The target is a transposase from Alphaproteobacteria, or possibly one domain of it. The site is made mostly of β-strands, bordered by loops and a helical stretch.

Target sequence: MSTRAQIAIQLGPEEWAHVYVHFDGYPAHMLPALARWKPEDILSAREIRQVTPEALDCFSPPRDPRILSRPTREFAHLYMWIGCQWVHVVPQADAPGV

The binder is a nanobody of 123 residues, numbered sequentially along the chain. Its three variable loops are CDR1, CDR2 and CDR3.

Starting sequence: QVQLQESGGGLVQPGGSLRLSCAASGDTSSISLVGWYRQAPGHQRELVAVKVDEDISYYTESVKGRFTISRDNARKMVYLQMNSLKPEDTAVYYCNAITIRLRRGKLDVNNYWGQGTQVTVSS

Co-folded model of the target and the binder:
């Protein structure tokens, strides 16, 4: 089903690429599916309809990833490449509204 | 060049607490991520926690709700507060820092490790 997500990949200090995923962005689907793919595969895809173990189903034409200074949650799910593995970023309690 | 020094390991009974510290020195402004890994005898080193930024931390499932990673940038310190310790938490704990740079479409990642600090949880 349509559950939107992003995959954040760090390019350097304070430099994060956010690649959009349109379908099935929930962890039970995404984590097993992402295990086949590396950060460079995700960056090359730029904008993804669905991640599966067999393919990155990409938009045509894809939009470029958003580049932000920190990982940013715009949808319910955010994934990151850490320690040679994909991790699901769970929202923490709200920081004070500063 | 980044140097890391852990401290705070020790022997503790199940249910106890420990706080690990990691002092970073050298070119700390180049660090992209900091975290903690652990390695039990006969096992591969596994990721425990990462502090991504002030608002975002990752924890491996077995430690969620029990461990807390924090960072003091002014003091160049990273901490791991370990509560409700279990025998399966017994391991050498390593502080990790990585630098990341995108070069010609490839991610260039360098890892820096401390010497490790032993945590032993037994009755």

All structures and binding effects here are computed, and none was measured in an experiment. Each mutant is made from the best binder so far, called the parent sequence, and compared with it.

## Mutant 1: L107E

Problem: What happens when L107E replaces a CDR3 leucine with glutamate?

Solution: Predicted affinity decreases sharply, and the mutation is dropped. Leu107 rests against target Leu11, Pro39 and Glu40, and its backbone hydrogen-bonds to Glu40. With glutamate, no reliable binding arrangement emerges. A negative charge is probably unwelcome on a partly nonpolar patch beside another glutamate.

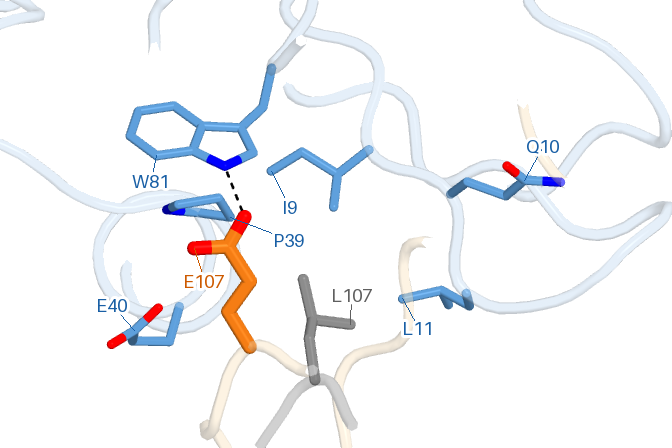
L107E, with the old side chain in gray, the new one in orange, and target residues including Leu11, Pro39 and Glu40 in blue. Each close-up shows one of several predicted models, with close polar atoms joined by dashes; the text follows the consensus of the predictions, so the two can differ.

## Mutant 2: L33K

Problem: How does L33K, which brings a lysine into CDR1, fare?

Solution: It scores above the parent sequence and is carried forward. Leu33 touched target Trp16, whereas Lys33 lies against target Gln10 and hydrogen-bonds to it. A long chain with a polar tip plausibly suits this mixed surface. Elsewhere, binder Tyr58 gains contact with target Ile82, while binder Val52 leaves target Pro71 and binder Leu102 loses its backbone bond with target Leu11.

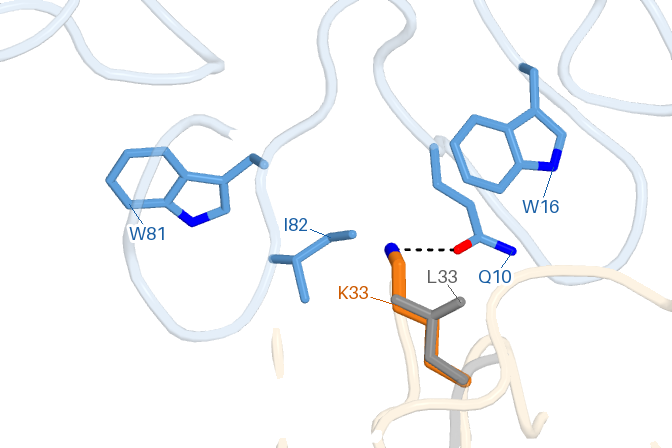
L33K with target Gln10, Trp16, Trp81 and Ile82.

## Mutant 3: S57V, I100Q, L102Y

Problem: What comes of combining S57V in CDR2 with I100Q and L102Y in CDR3?

Solution: Predicted affinity increases, and all three join the parent sequence. Where Ser57 only grazed target Gln92, Val57 packs against it and forms a backbone hydrogen bond with target Val90. Gln100 gives up contact with target Leu11 but bonds to the backbone of target Gln10. Tyr102 restores the backbone bond with Leu11 and reaches target Leu43.

Binder Lys33 also exchanges its bond to Gln10 for one to the backbone of target Trp81, and now touches target Trp16. This mutant alone cannot apportion the credit.

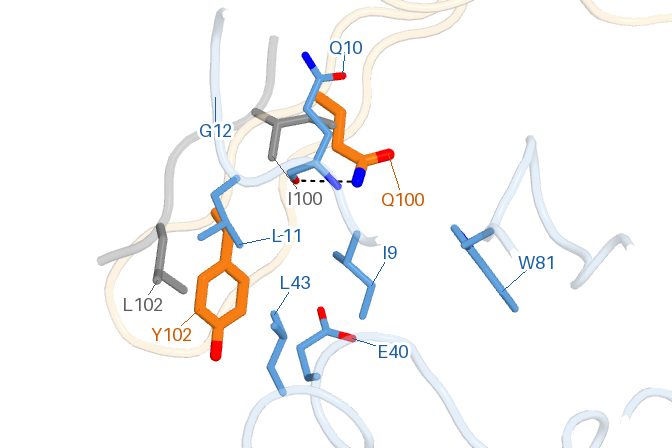
I100Q and L102Y with target residues including Gln10, Leu11 and Leu43.

## Mutant 4: D55S

Problem: D55S removes a negative charge from CDR2. What follows?

Solution: The mutant scores far below the parent sequence and is discarded. Ser55 keeps the backbone hydrogen bond with target Gln92 but cannot reproduce the aspartate's salt bridge to target Arg70. That missing charge pair is the likely cause.

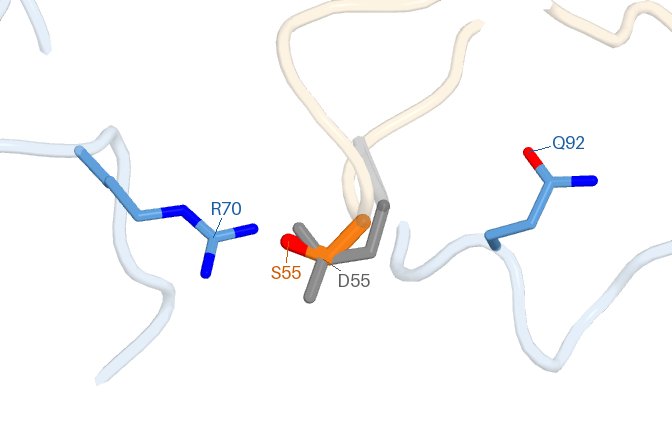
D55S with target Arg70 and Gln92.

## Mutant 5: V57S

Problem: What happens when V57S returns this CDR2 position to serine?

Solution: The reversal is expected to hurt, so valine stays. Ser57 loses the backbone bond with target Val90 and the packing against target Gln92. The binder shifts, and its Asp55 loses the backbone bond with Gln92. Valine favors an extended backbone, which may keep this segment aligned with the target's strand.

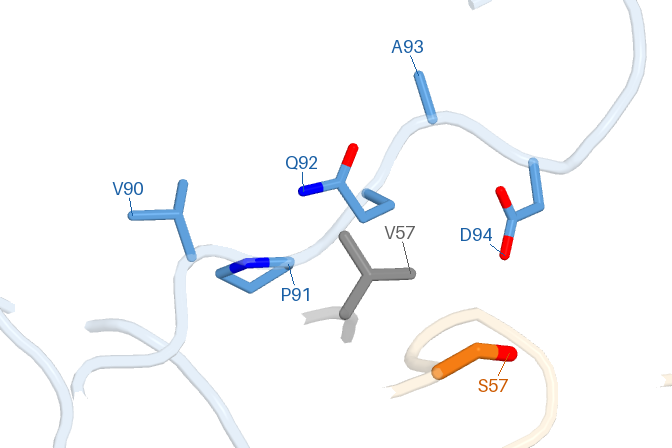
V57S with the target stretch from Val90 to Asp94.

## Mutant 6: G105Y

Problem: What does G105Y do by placing a large ring in CDR3?

Solution: Predicted affinity is about the same, and glycine is retained. Either residue only brushes target Glu40, so the ring appears to find little to engage.

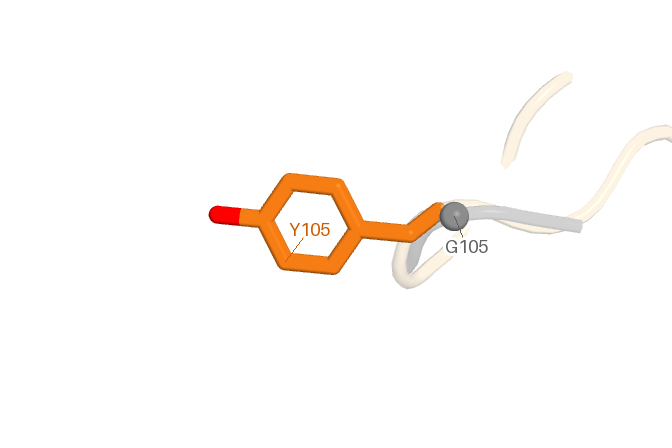
G105Y, with no target residue close enough to be drawn.

## Mutant 7: Y58F

Problem: Y58F removes a hydroxyl from CDR2. How does the design respond?

Solution: It scores about level with the parent sequence, which stays. Both rings lie against target Val87, suggesting that the hydroxyl adds little.

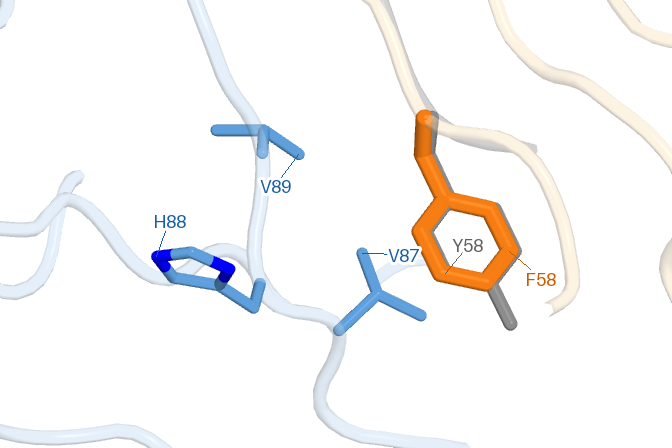
Y58F with target Val87, His88 and Val89.

## Mutant 8: V52L

Problem: What is the effect of V52L, which adds one carbon to a CDR2 side chain?

Solution: Predicted affinity is much lower, and valine is kept. Val52 sits against target Trp16 and Met80. Leucine touches both and also reaches target Pro71, while binder Asp53 loses its packing against target Arg70 and Pro71. Crowding in a snug space is possible, though the contacts do not clearly explain so large a drop.

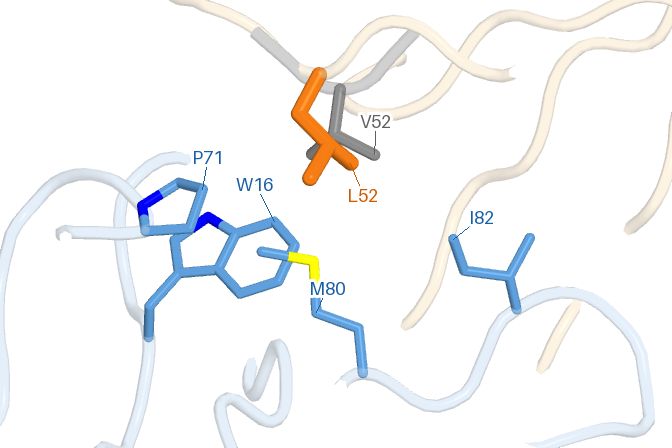
V52L with target Trp16, Pro71, Met80 and Ile82.

## Mutant 9: I56W

Problem: How does CDR2 take to the bulky tryptophan of I56W?

Solution: This mutant outperforms the parent sequence in silico and replaces it. Ile56 touched target Pro71, Met80 and Val89. Trp56 keeps these, adds target Arg73, Leu78, Val90 and Pro91, and hydrogen-bonds to the backbone of Pro71. The indole seems to fill a broad, largely nonpolar hollow, outweighing the loss of binder Asp53's salt bridge to target Arg70.

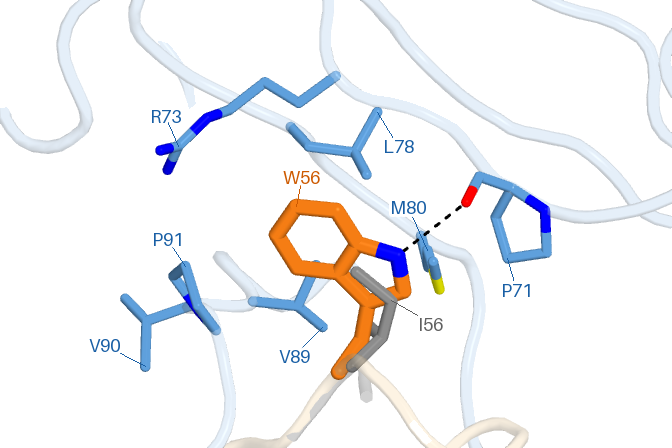
I56W with target residues including Pro71, Arg73, Leu78, Met80 and Val89.

## Mutant 10: E54L

Problem: E54L makes an acidic CDR2 position hydrophobic. What results?

Solution: Predicted affinity hardly moves, and glutamate stays. Glu54 only skirts target Arg70 and Gln92, and leucine merely grazes Gln92. Neither seems close enough to matter much.

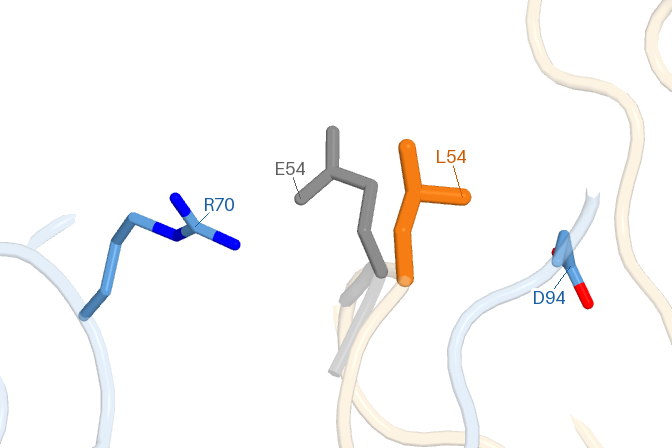
E54L with target Arg70 and Asp94.

## Mutant 11: I98V, Y102I, G105S

Problem: How do I98V, Y102I and G105S act together in CDR3?

Solution: The trio underperforms in silico and is set aside. Shortening Ile98 removes its contact with target Ile82, which binder Lys33 also leaves. Ile102 retains tyrosine's contacts with target Leu11 and Leu43, and Ser105, like glycine, scarcely meets target Glu40. Binder Asp53 regains its salt bridge to target Arg70. Thinner packing around Ile82 could explain the decline, but no mutation is isolated.

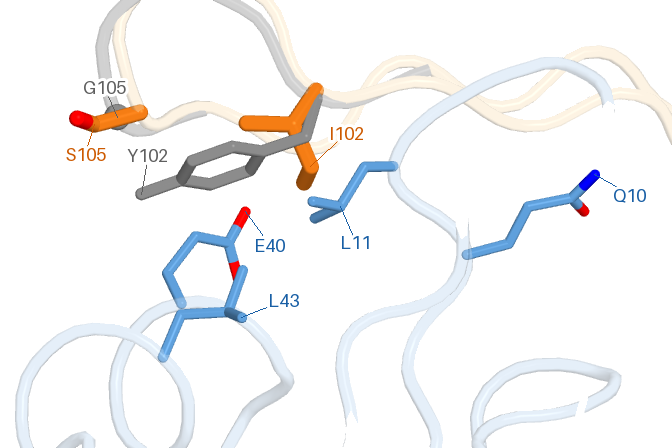
Y102I and G105S with target Gln10, Leu11, Glu40 and Leu43.

## Mutant 12: V57S

Problem: With Trp56 now beside it in the binder, how does V57S fare?

Solution: Predicted affinity is again lower, and valine remains. This time serine preserves the backbone bond with target Val90, but loses valine's packing against Val90 and Gln92. The side chain's own contacts therefore seem to matter, beyond any role in aligning the backbone.

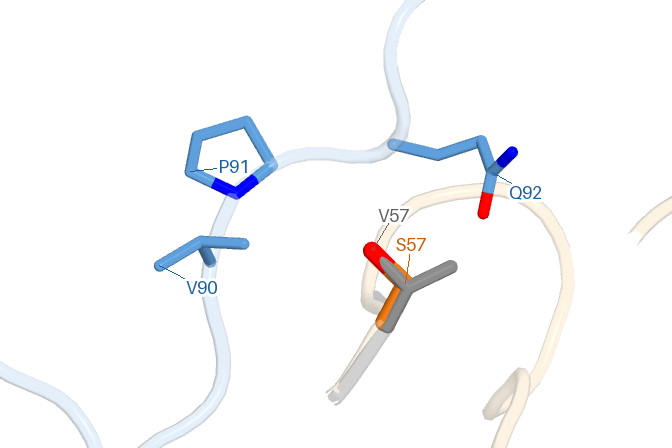
V57S with target Val90, Pro91 and Gln92.

## Mutant 13: V50P, D53T, R101K

Problem: What follows from V50P and D53T in CDR2, together with R101K in CDR3?

Solution: The combination is expected to hurt greatly and is not kept. Pro50 touches target Ile82 as valine did, Thr53 settles against target Pro71, and Lys101, like arginine, has only slight contact with target Leu11. These contacts do not explain the loss. Proline might disturb the binder's own strand, but it is not tested alone.

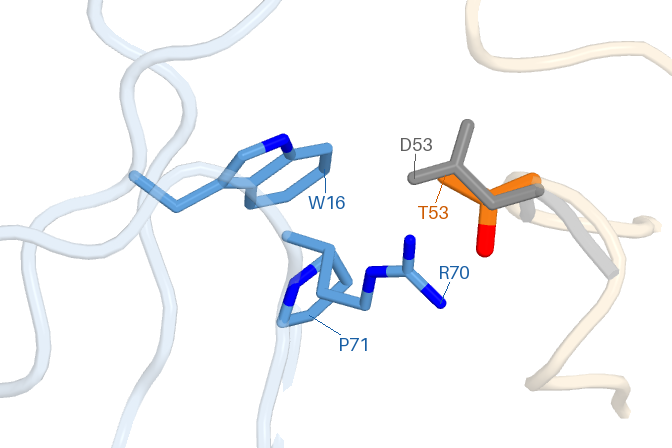
D53T with target Trp16, Arg70 and Pro71.

## Mutant 14: D53L

Problem: What happens when D53L swaps a CDR2 aspartate for leucine?

Solution: The two designs score alike, so the parent sequence stands. Asp53 lies at the fringe of target Trp16, Arg70 and Pro71, and leucine packs against the latter two. That packing may simply offset the loss of a charge near the arginine.

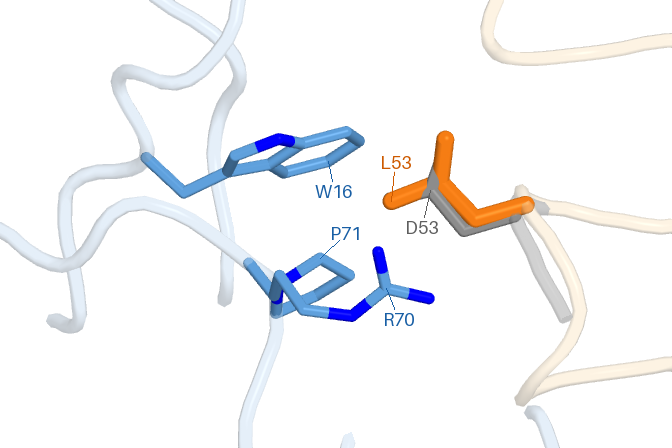
D53L with target Trp16, Arg70 and Pro71.

## Mutant 15: D55S, I98Y, Y102N

Problem: How does D55S in CDR2 fare alongside I98Y and Y102N in CDR3?

Solution: Predicted affinity decreases steeply, and none is adopted. Ser55 again lacks the salt bridge to target Arg70, and a new one from binder Asp53 does not rescue the design. Tyr98 trades packing against target Ile82 for a bond to the backbone of target Gly83. Asn102 loses contact with target Leu11 and Leu43. The earlier result for D55S implicates it here, though the other mutations may contribute.

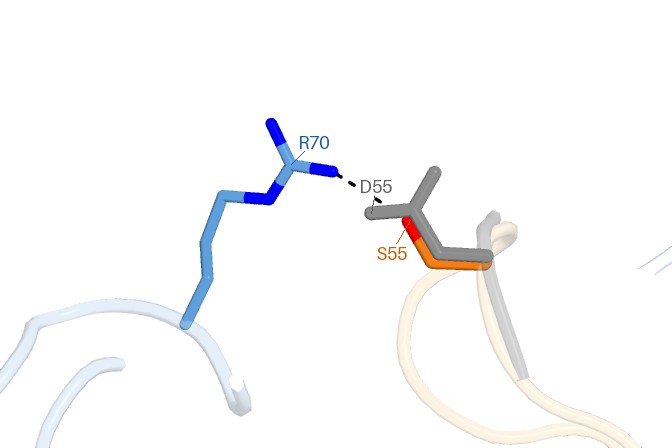
D55S with target Arg70.

## Mutant 16: K51Q

Problem: K51Q replaces a CDR2 lysine with a neutral amide. What is the effect?

Solution: Predicted affinity is essentially unchanged, and lysine stays. Lys51 hydrogen-bonds to target Gln92, which glutamine hardly reaches. The bond appears to be worth little, perhaps because water can replace it.

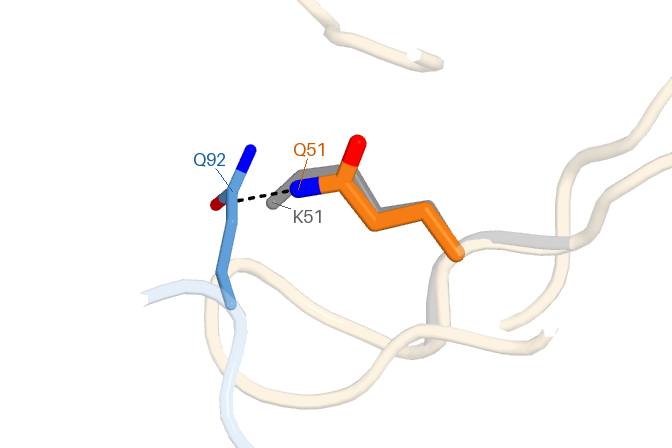
K51Q with target Gln92.

## What the predictions favor

The best design carries L33K, I56W, S57V, I100Q and L102Y. Its predicted affinity is far higher than that of the starting design, and its interface is modelled with confidence.

Final sequence: QVQLQESGGGLVQPGGSLRLSCAASGDTSSISKVGWYRQAPGHQRELVAVKVDEDWVYYTESVKGRFTISRDNARKMVYLQMNSLKPEDTAVYYCNAITQRYRRGKLDVNNYWGQGTQVTVSS

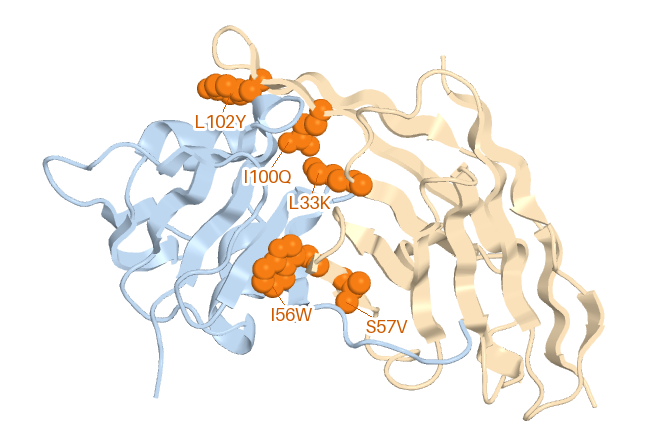
The final complex, with the target in pale blue, the binder in pale orange, and side chains that differ from the start as orange spheres.

The predictions place much of the interface on CDR2. They favor tryptophan at binder position 56, against target Pro71, Met80 and Val89, and a negative charge at 55, facing target Arg70. Valine is preferred to serine at binder position 57, alongside target Val90 and Gln92, and to leucine at 52, beside target Trp16.

In the binder's other loops, they favor lysine over leucine at 33 and a nonpolar leucine at 107, near target Pro39. Binder Ile98 against target Ile82, Gln100 bonded to target Gln10, and a sizeable residue at 102 covering target Leu11 and Leu43 also look useful, although that evidence comes only from combined mutations.

The predictions argue against removing the binder's charge at 55, enlarging 52, placing serine at 57 or an acid at 107 and, less certainly, putting proline at 50. The single substitutions at 51, 53, 54, 58 and 105 make little computed difference. Extra bulk is expected to help where the target has both room for it and a surface to meet it.